# Side-chain changes in a minibinder against a DksA/TraR zinc finger protein

Target, a DksA/TraR C4-type zinc finger domain-containing protein from Pseudomonadota: MSSFTINRVPGGDYMNPAQKEFFEGVLRARLGEVADSARAAKEALAGLGIAADALDQGLIEEERNTLYRTLERLNAQSAEITRAIQAIKDDEYGWCEDTGEEIGLERLIAQPTAKLSAVAQARMESAAAHYNR

Starting minibinder, 76 residues: DIEELLEELRKVAEFLEKIPDEDSEDAEDIAKVVIRILKVIMGKLNEEQREQAERIIEILERKLREFRRARRRASQ

The site lay mainly on two helical stretches of the target. The binder's first helix ran along Asp36 to Ala51, where small residues such as Ala40, Ala44 and Gly47 sit among charged ones. The binder's following loop reached target Glu33, and its second helix covered target Leu59 to Leu74.

All structures and effects described here were computed, and none was measured. Each candidate was built on and compared with the template, the best design up to that point. Changes always refer to binder residues.

## 1. Val12Ala

With Val12Ala, the complex was predicted to be more stable. In the first helix, valine had rested against target Glu43 and Ala44, whereas alanine lay against Ala40. Binder Ile30 also gained contacts with target Ser37 and Leu67. The smaller side chain probably let the helices settle closer to the target, and alanine also suits a helix better than valine does. This candidate became the template.

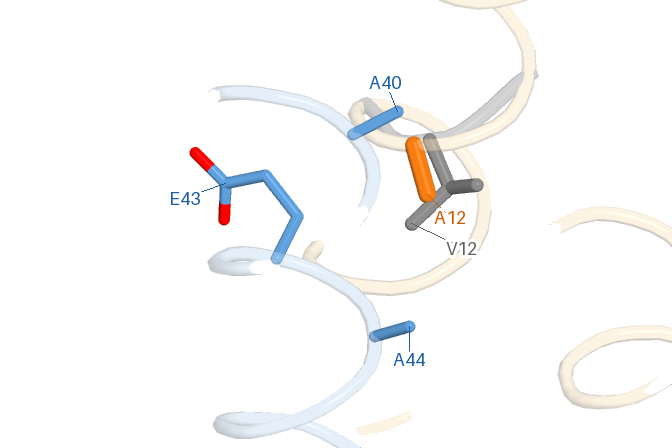
Val12Ala beside target Ala40, Glu43 and Ala44, with the old side chain in gray, the new one in orange and target residues in blue. The close-ups each come from a single predicted structure, whose polar contacts are dashed; the text goes by what most predictions agree on, which may be fewer bonds.

## 2. Leu5Asp

The Leu5Asp substitution was neutral with respect to predicted affinity. Near the start of the first helix, leucine had touched target Gly47, Ile50 and Ala51. Aspartate exchanged Ala51 for Gly49 and hydrogen-bonded to the Ile50 backbone. Binder Ile2 and Leu6 also reached Ile50, while Asp29 lost its salt bridge to target Arg73. Gains and losses may have cancelled, and Leu5 was retained.

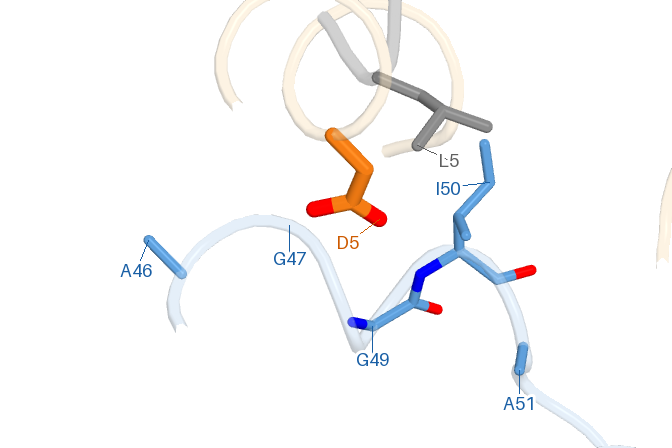
Leu5Asp with target Gly47, Gly49, Ile50 and Ala51.

## 3. Glu8His, Pro20Gly, Glu22Ala and Ile41Ala

Predicted binding strength for the variant with Glu8His, Pro20Gly, Glu22Ala and Ile41Ala was higher than for the template. Glu8 had placed a negative charge beside target Glu43; histidine hydrogen-bonded to that residue and still touched Ala46. In the loop, Pro20 had leaned on target Glu33, and glycine, which has the amide hydrogen that proline lacks, formed a backbone hydrogen bond to it. Positions 22 and 41 only grazed the target before and after.

Binder Asp23 was no longer close to target Glu33, although it also lost a salt bridge to Arg30. Reduced repulsion between acidic groups was a plausible explanation, but no single change could be credited. All four entered the template.

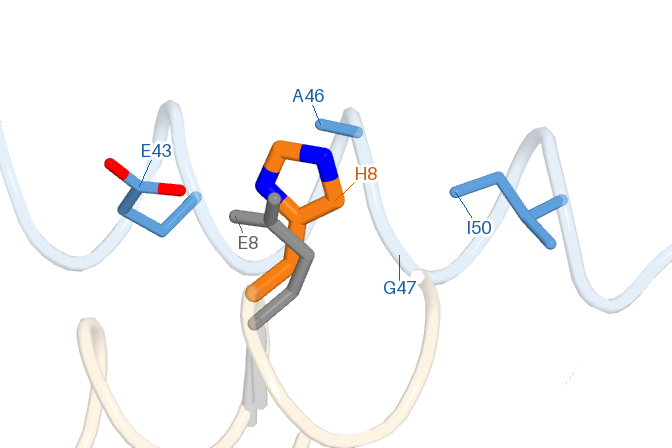
Glu8His with target Glu43, Ala46, Gly47 and Ile50.

## 4. Asp29Glu

On acquiring Asp29Glu, the binder was expected to form a complex about as stable as before. Aspartate in the second helix had paired with target Arg73, but the longer glutamate only brushed Thr66 and Thr70. That salt bridge appeared dispensable, perhaps because binder Asp26 also paired with Arg73. The change was not kept.

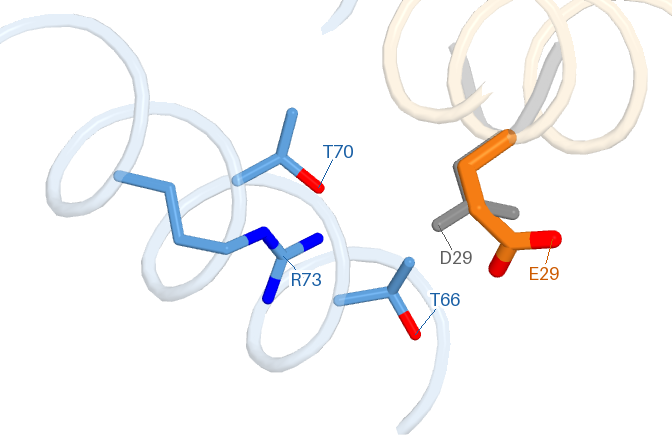
Asp29Glu with target Thr66, Thr70 and Arg73.

## 5. Phe15Leu

The Phe15Leu substitution left modelled affinity essentially unchanged. The ring, on the first helix, had spanned target Asp36, Arg39, Ala40 and Glu43. Leucine reached all but Glu43, and binder Lys18 formed a salt bridge with Asp36. An aliphatic side chain apparently covered this patch adequately. The template kept Phe15.

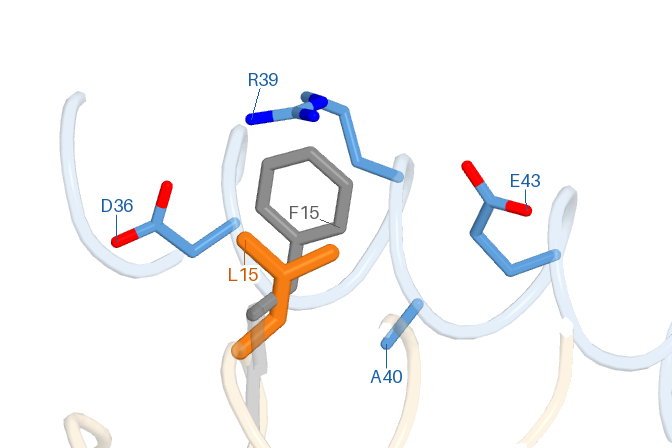
Phe15Leu with target Asp36, Arg39, Ala40 and Glu43.

## 6. His8Glu, Ala12Val, Ala22Ile and Gly43Pro

Computed binding strength for the variant with His8Glu, Ala12Val, Ala22Ile and Gly43Pro was lower than for the template. Glu8 replaced the hydrogen bond to target Glu43 with a like-charge pairing. Val12 extended to target Glu43 and Ala44, and binder Ile30 lost its contact with Ser37. Ile22 lay against target Arg30 and Glu33, while binder position 43 stayed off the interface.

The return to valine probably contributed, given candidate 1, but repulsion or a proline in the second helix could also have mattered. The candidate was discarded.

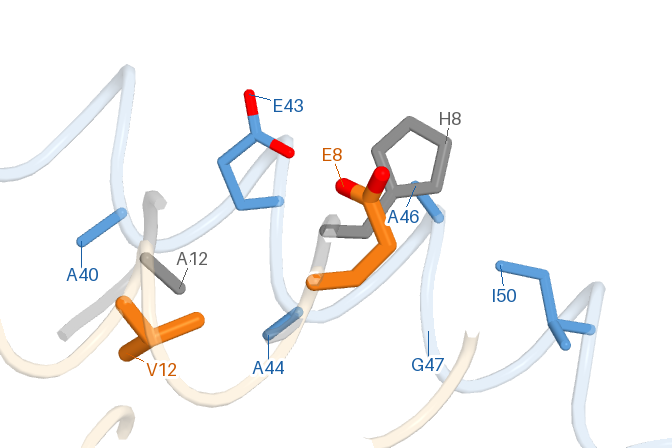
His8Glu and Ala12Val with target Ala40, Glu43, Ala44 and Ala46.

## 7. Val33Ala

With Val33Ala, the modelled complex was about as stable as before. Alanine in the second helix preserved valine's contacts with target Glu63 and Leu67, suggesting that the extra bulk was unnecessary. The binder's N-terminus gained contacts with target Ile50 and Ala54, while Gly20 lost its hydrogen bond to Glu33. Val33 was retained.

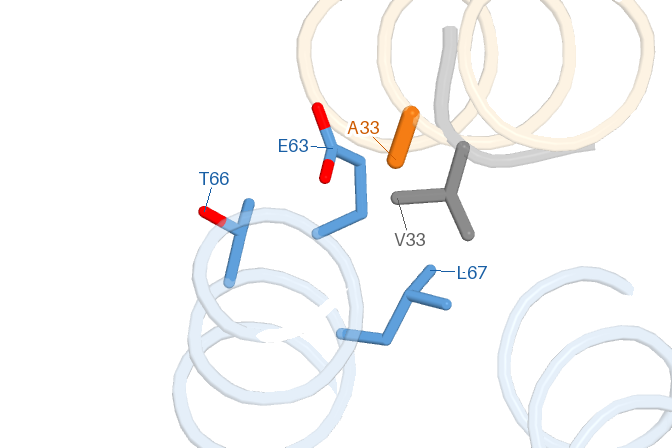
Val33Ala with target Glu63, Thr66 and Leu67.

## 8. Glu4Arg, Phe15Tyr, Ala27Ser and Val40Ile

Together, Glu4Arg, Phe15Tyr, Ala27Ser and Val40Ile were neutral for predicted affinity. Arg4 still met target Ile50, Tyr15 covered the same patch as phenylalanine, and Ile40 remained against target Leu59. Ser27, in the second helix, hydrogen-bonded to target Ser37, which alanine had only grazed. The largely preserved packing was consistent with the outcome, and none of the changes was adopted.

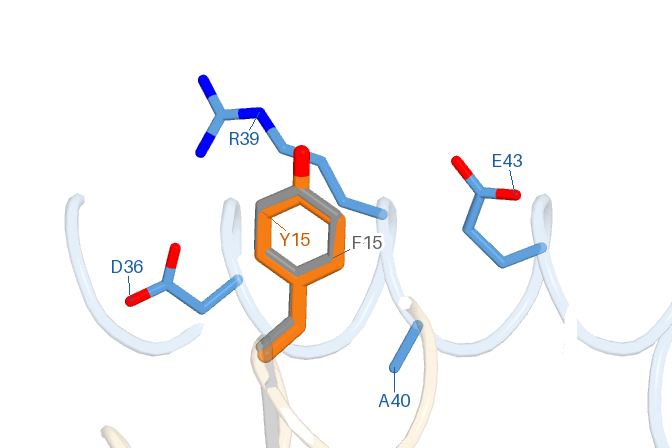
Phe15Tyr with target Asp36, Arg39, Ala40 and Glu43.

## 9. His8Glu, Ala12Ile, Ala22Asp and Ile37Leu

The variant with His8Glu, Ala12Ile, Ala22Asp and Ile37Leu was predicted to bind far more weakly than the template. Glu8 again faced the like charge of target Glu43. Ile12 reached beyond Ala40 to Glu43 and Ala44, while binder Lys11 lost Glu43 and Phe15 lost both Arg39 and Glu43. Asp22 made no lasting contact, but neighboring Asp23 came near target Glu33. Leu37 touched target Leu48, as isoleucine had.

Crowding at position 12 and charge repulsion were both plausible causes, which this candidate could not separate. It was discarded.

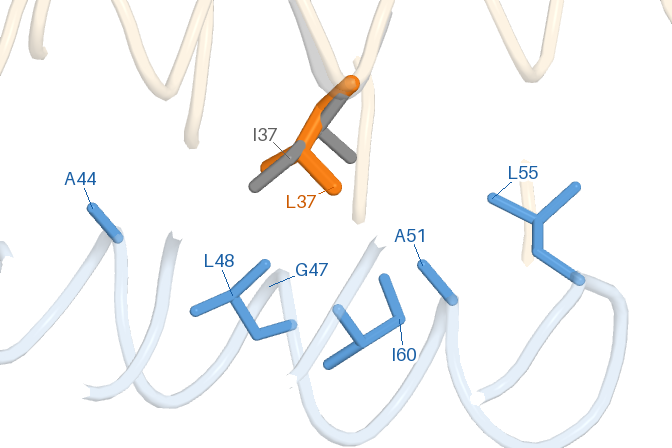
Ile37Leu with target Ala44, Leu48, Leu55 and Ile60.

## 10. Glu4Lys, Lys11Ile, Leu16Lys and Ile19Val

With Glu4Lys, Lys11Ile, Leu16Lys and Ile19Val, the complex was predicted to be less stable. Lys4 retained only a glancing contact with target Ile50, while Ile11 still touched Glu43. Lys16 gave up leucine's packing on target Ala40 and made a backbone hydrogen bond to Asp36. In the loop, Ile19 had covered target Glu33, Asp36 and Ser37, but valine held no consistent contact. Binder Phe15 also lost most of its patch.

Weaker hydrophobic packing around the end of the first helix may have been responsible, although no change was isolated. The template stood.

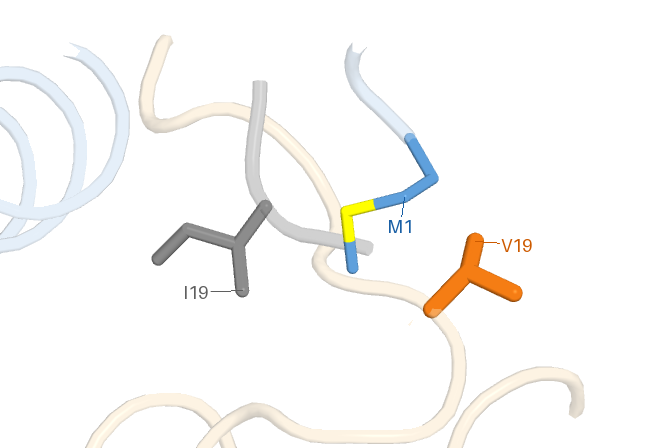
Ile19Val, with the old binder laid onto the new pose and target Met1 drawn.

## 11. Glu14Gly, Phe15Leu, Asp23Gly and Asp29Glu

The combination of Glu14Gly, Phe15Leu, Asp23Gly and Asp29Glu had no clear effect on computed affinity. Positions 14 and 23 did not engage the target with either residue. Leu15 again lost target Glu43 as binder Lys18 paired with Asp36, and Glu29 traded the Arg73 salt bridge for contact with Thr66. The result matched the single changes at positions 15 and 29, and nothing was carried forward.

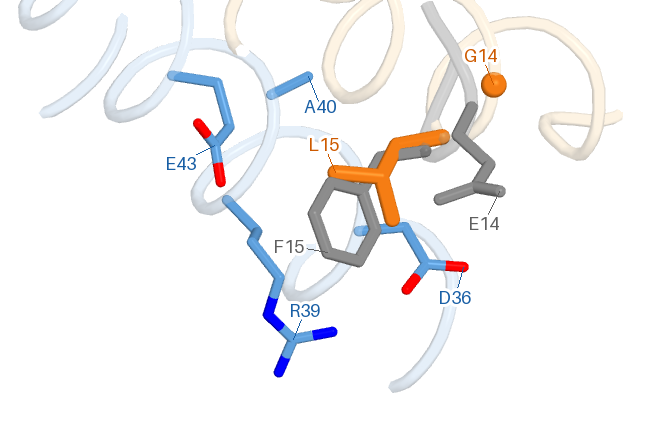
Phe15Leu and Glu14Gly with target Asp36, Arg39, Ala40 and Glu43.

## 12. His8Arg, Lys11Arg, Lys63Ala and Arg69Glu

Predicted binding strength for the variant with His8Arg, Lys11Arg, Lys63Ala and Arg69Glu was level with the template. Both new arginines formed salt bridges to target Glu43, where histidine had hydrogen-bonded and lysine had packed. Binder positions 63 and 69, in the third helix, lay away from the target, and Gly20 lost its bond to Glu33. Added positive charge may have offered little once Glu43 already had a polar partner. The template was unchanged.

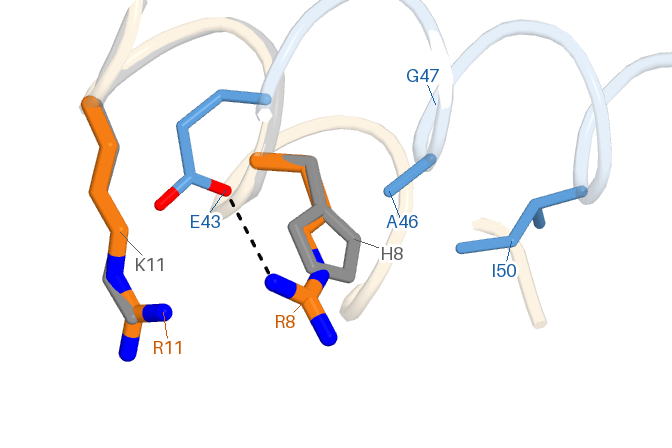
His8Arg and Lys11Arg with target Glu43, Ala46, Gly47 and Ile50.

## 13. Ala12Ile

With Ala12Ile, the modelled complex was far less stable. Isoleucine lay against target Glu43 and Ala44 instead of Ala40. Binder Lys11 and Phe15 lost Glu43, Leu16 lost Ala40, and Asp23 approached the like charge of target Glu33. The branched side chain probably wedged the first helix away from a surface too shallow to accept it. This change alone could account for a loss like that of candidate 9, and Ala12 was retained.

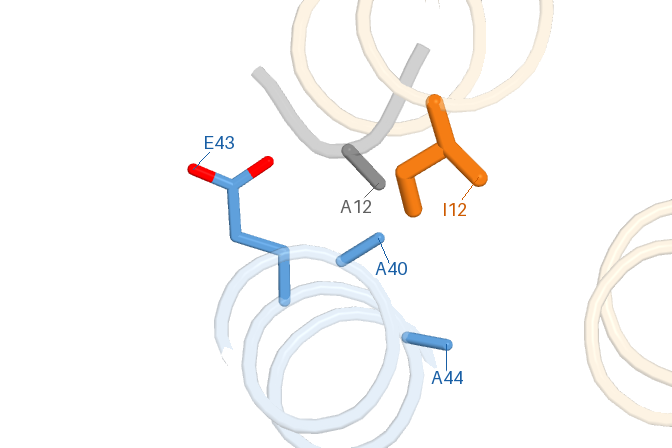
Ala12Ile with target Ala40, Glu43 and Ala44.

## 14. Glu4Asp, His8Arg, Leu9Tyr and Phe15Leu

The substitutions Glu4Asp, His8Arg, Leu9Tyr and Phe15Leu were jointly neutral for predicted affinity. Asp4 stayed on target Ile50, Arg8 formed a salt bridge with Glu43, and Leu15 covered its smaller patch. Leu9 had only skimmed the target, whereas tyrosine rested on Ala44 and Gly47 and hydrogen-bonded to the backbones of Ala44 and Leu48. The contacts did not explain why these additions brought no gain. The changes were not kept.

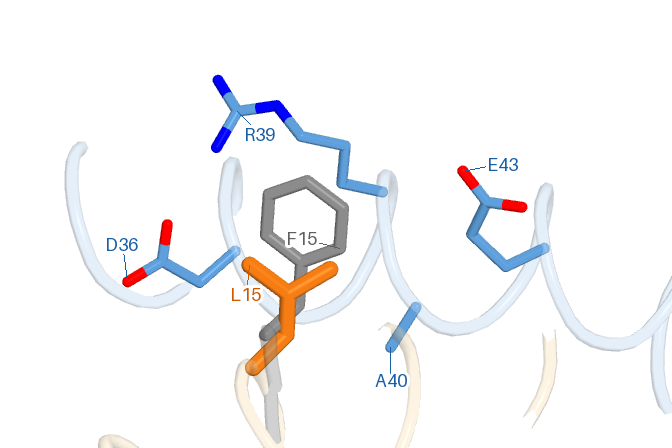
Phe15Leu with target Asp36, Arg39, Ala40 and Glu43.

## 15. Leu16Met, Asp26Glu, Arg36Asn and Lys44Arg

Modelled binding strength for the variant with Leu16Met, Asp26Glu, Arg36Asn and Lys44Arg matched that of the template. Met16 preserved the hydrophobic contact with target Ala40. Glu26 kept target Thr70, Leu74 and the Arg73 salt bridge, and added a hydrogen bond to Gln77. Asn36 replaced the salt bridge to target Glu63 with a hydrogen bond and lost Leu59. Arg44 bonded to the backbone of target Ala54, which lysine had scarcely reached, and touched Leu55. These exchanges may have offset one another, and the template stood.

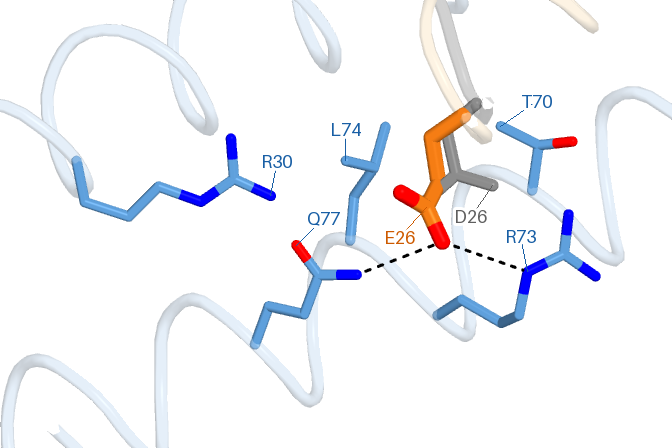
Asp26Glu with target Thr70, Arg73, Leu74 and Gln77.

## 16. Lys11Arg

With Lys11Arg, the complex was expected to be about as stable as before. Arginine lay against target Glu43 as lysine had, without the salt bridge seen in candidate 12. The two long, basic side chains appeared interchangeable, and Lys11 was retained.

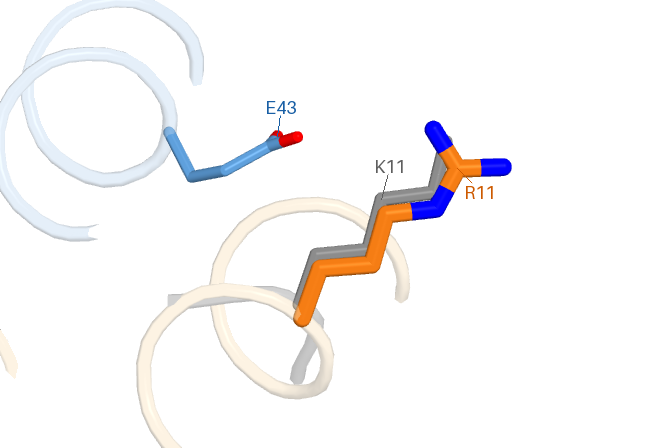
Lys11Arg beside target Glu43.

## 17. Asp21Gly

The Asp21Gly substitution was neutral with respect to computed affinity. The loop aspartate had made only slight contact with target Glu33, while glycine formed a backbone hydrogen bond to it. Added loop flexibility may have offset that bond. The change was not adopted.

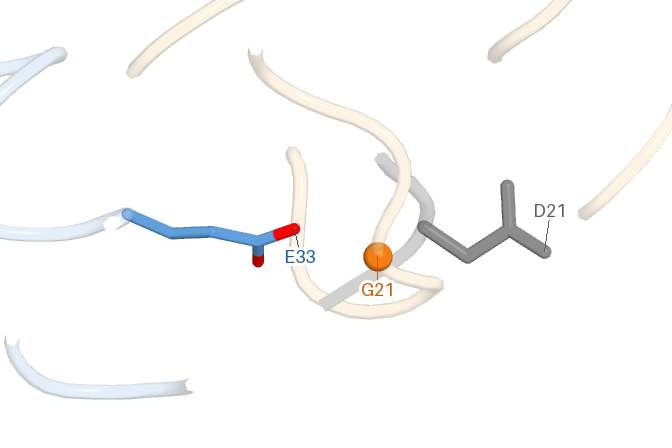
Asp21Gly beside target Glu33.

## The best design and the preferences of the site

Candidate 3 was the best design overall, carrying Glu8His, Val12Ala, Pro20Gly, Glu22Ala and Ile41Ala. It was predicted to bind far better than the starting design, with a confidently modelled interface.

Final sequence: DIEELLEHLRKAAEFLEKIGDADSEDAEDIAKVVIRILKVAMGKLNEEQREQAERIIEILERKLREFRRARRRASQ

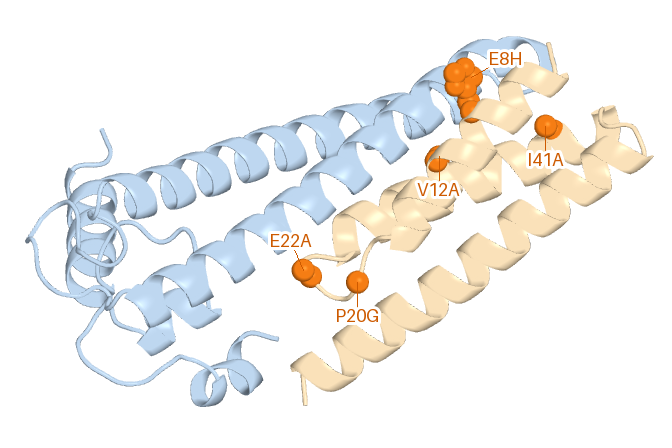
The whole final complex, with the target in pale blue, the binder in pale orange and side chains that differ from the start as orange spheres.

The predictions most clearly favored a small side chain at binder position 12, facing target Ala40: alanine outperformed valine, and isoleucine was much worse. Around it, hydrophobic Phe15, Leu16, Ile19 and Ile30 carried the packing on target Glu33 to Glu43. Position 15 accepted leucine and, in combination, tyrosine, while position 16 accepted methionine in combination. Ile30 was never varied.

On evidence from combined changes only, the predictions favored histidine or arginine at position 8, opposite target Glu43, and a loop with Gly20 and Ala22 near target Glu33. Along the second helix, Asp26 and Arg36 complemented target Arg73 and Glu63, and Ile37 and Val40 met target Leu48 and Leu59. Extra polar bonds did not by themselves improve predicted binding. The main feature to avoid was branched bulk at position 12, followed, less certainly, by an acid at position 8 and the loss of hydrophobic packing at positions 16 and 19.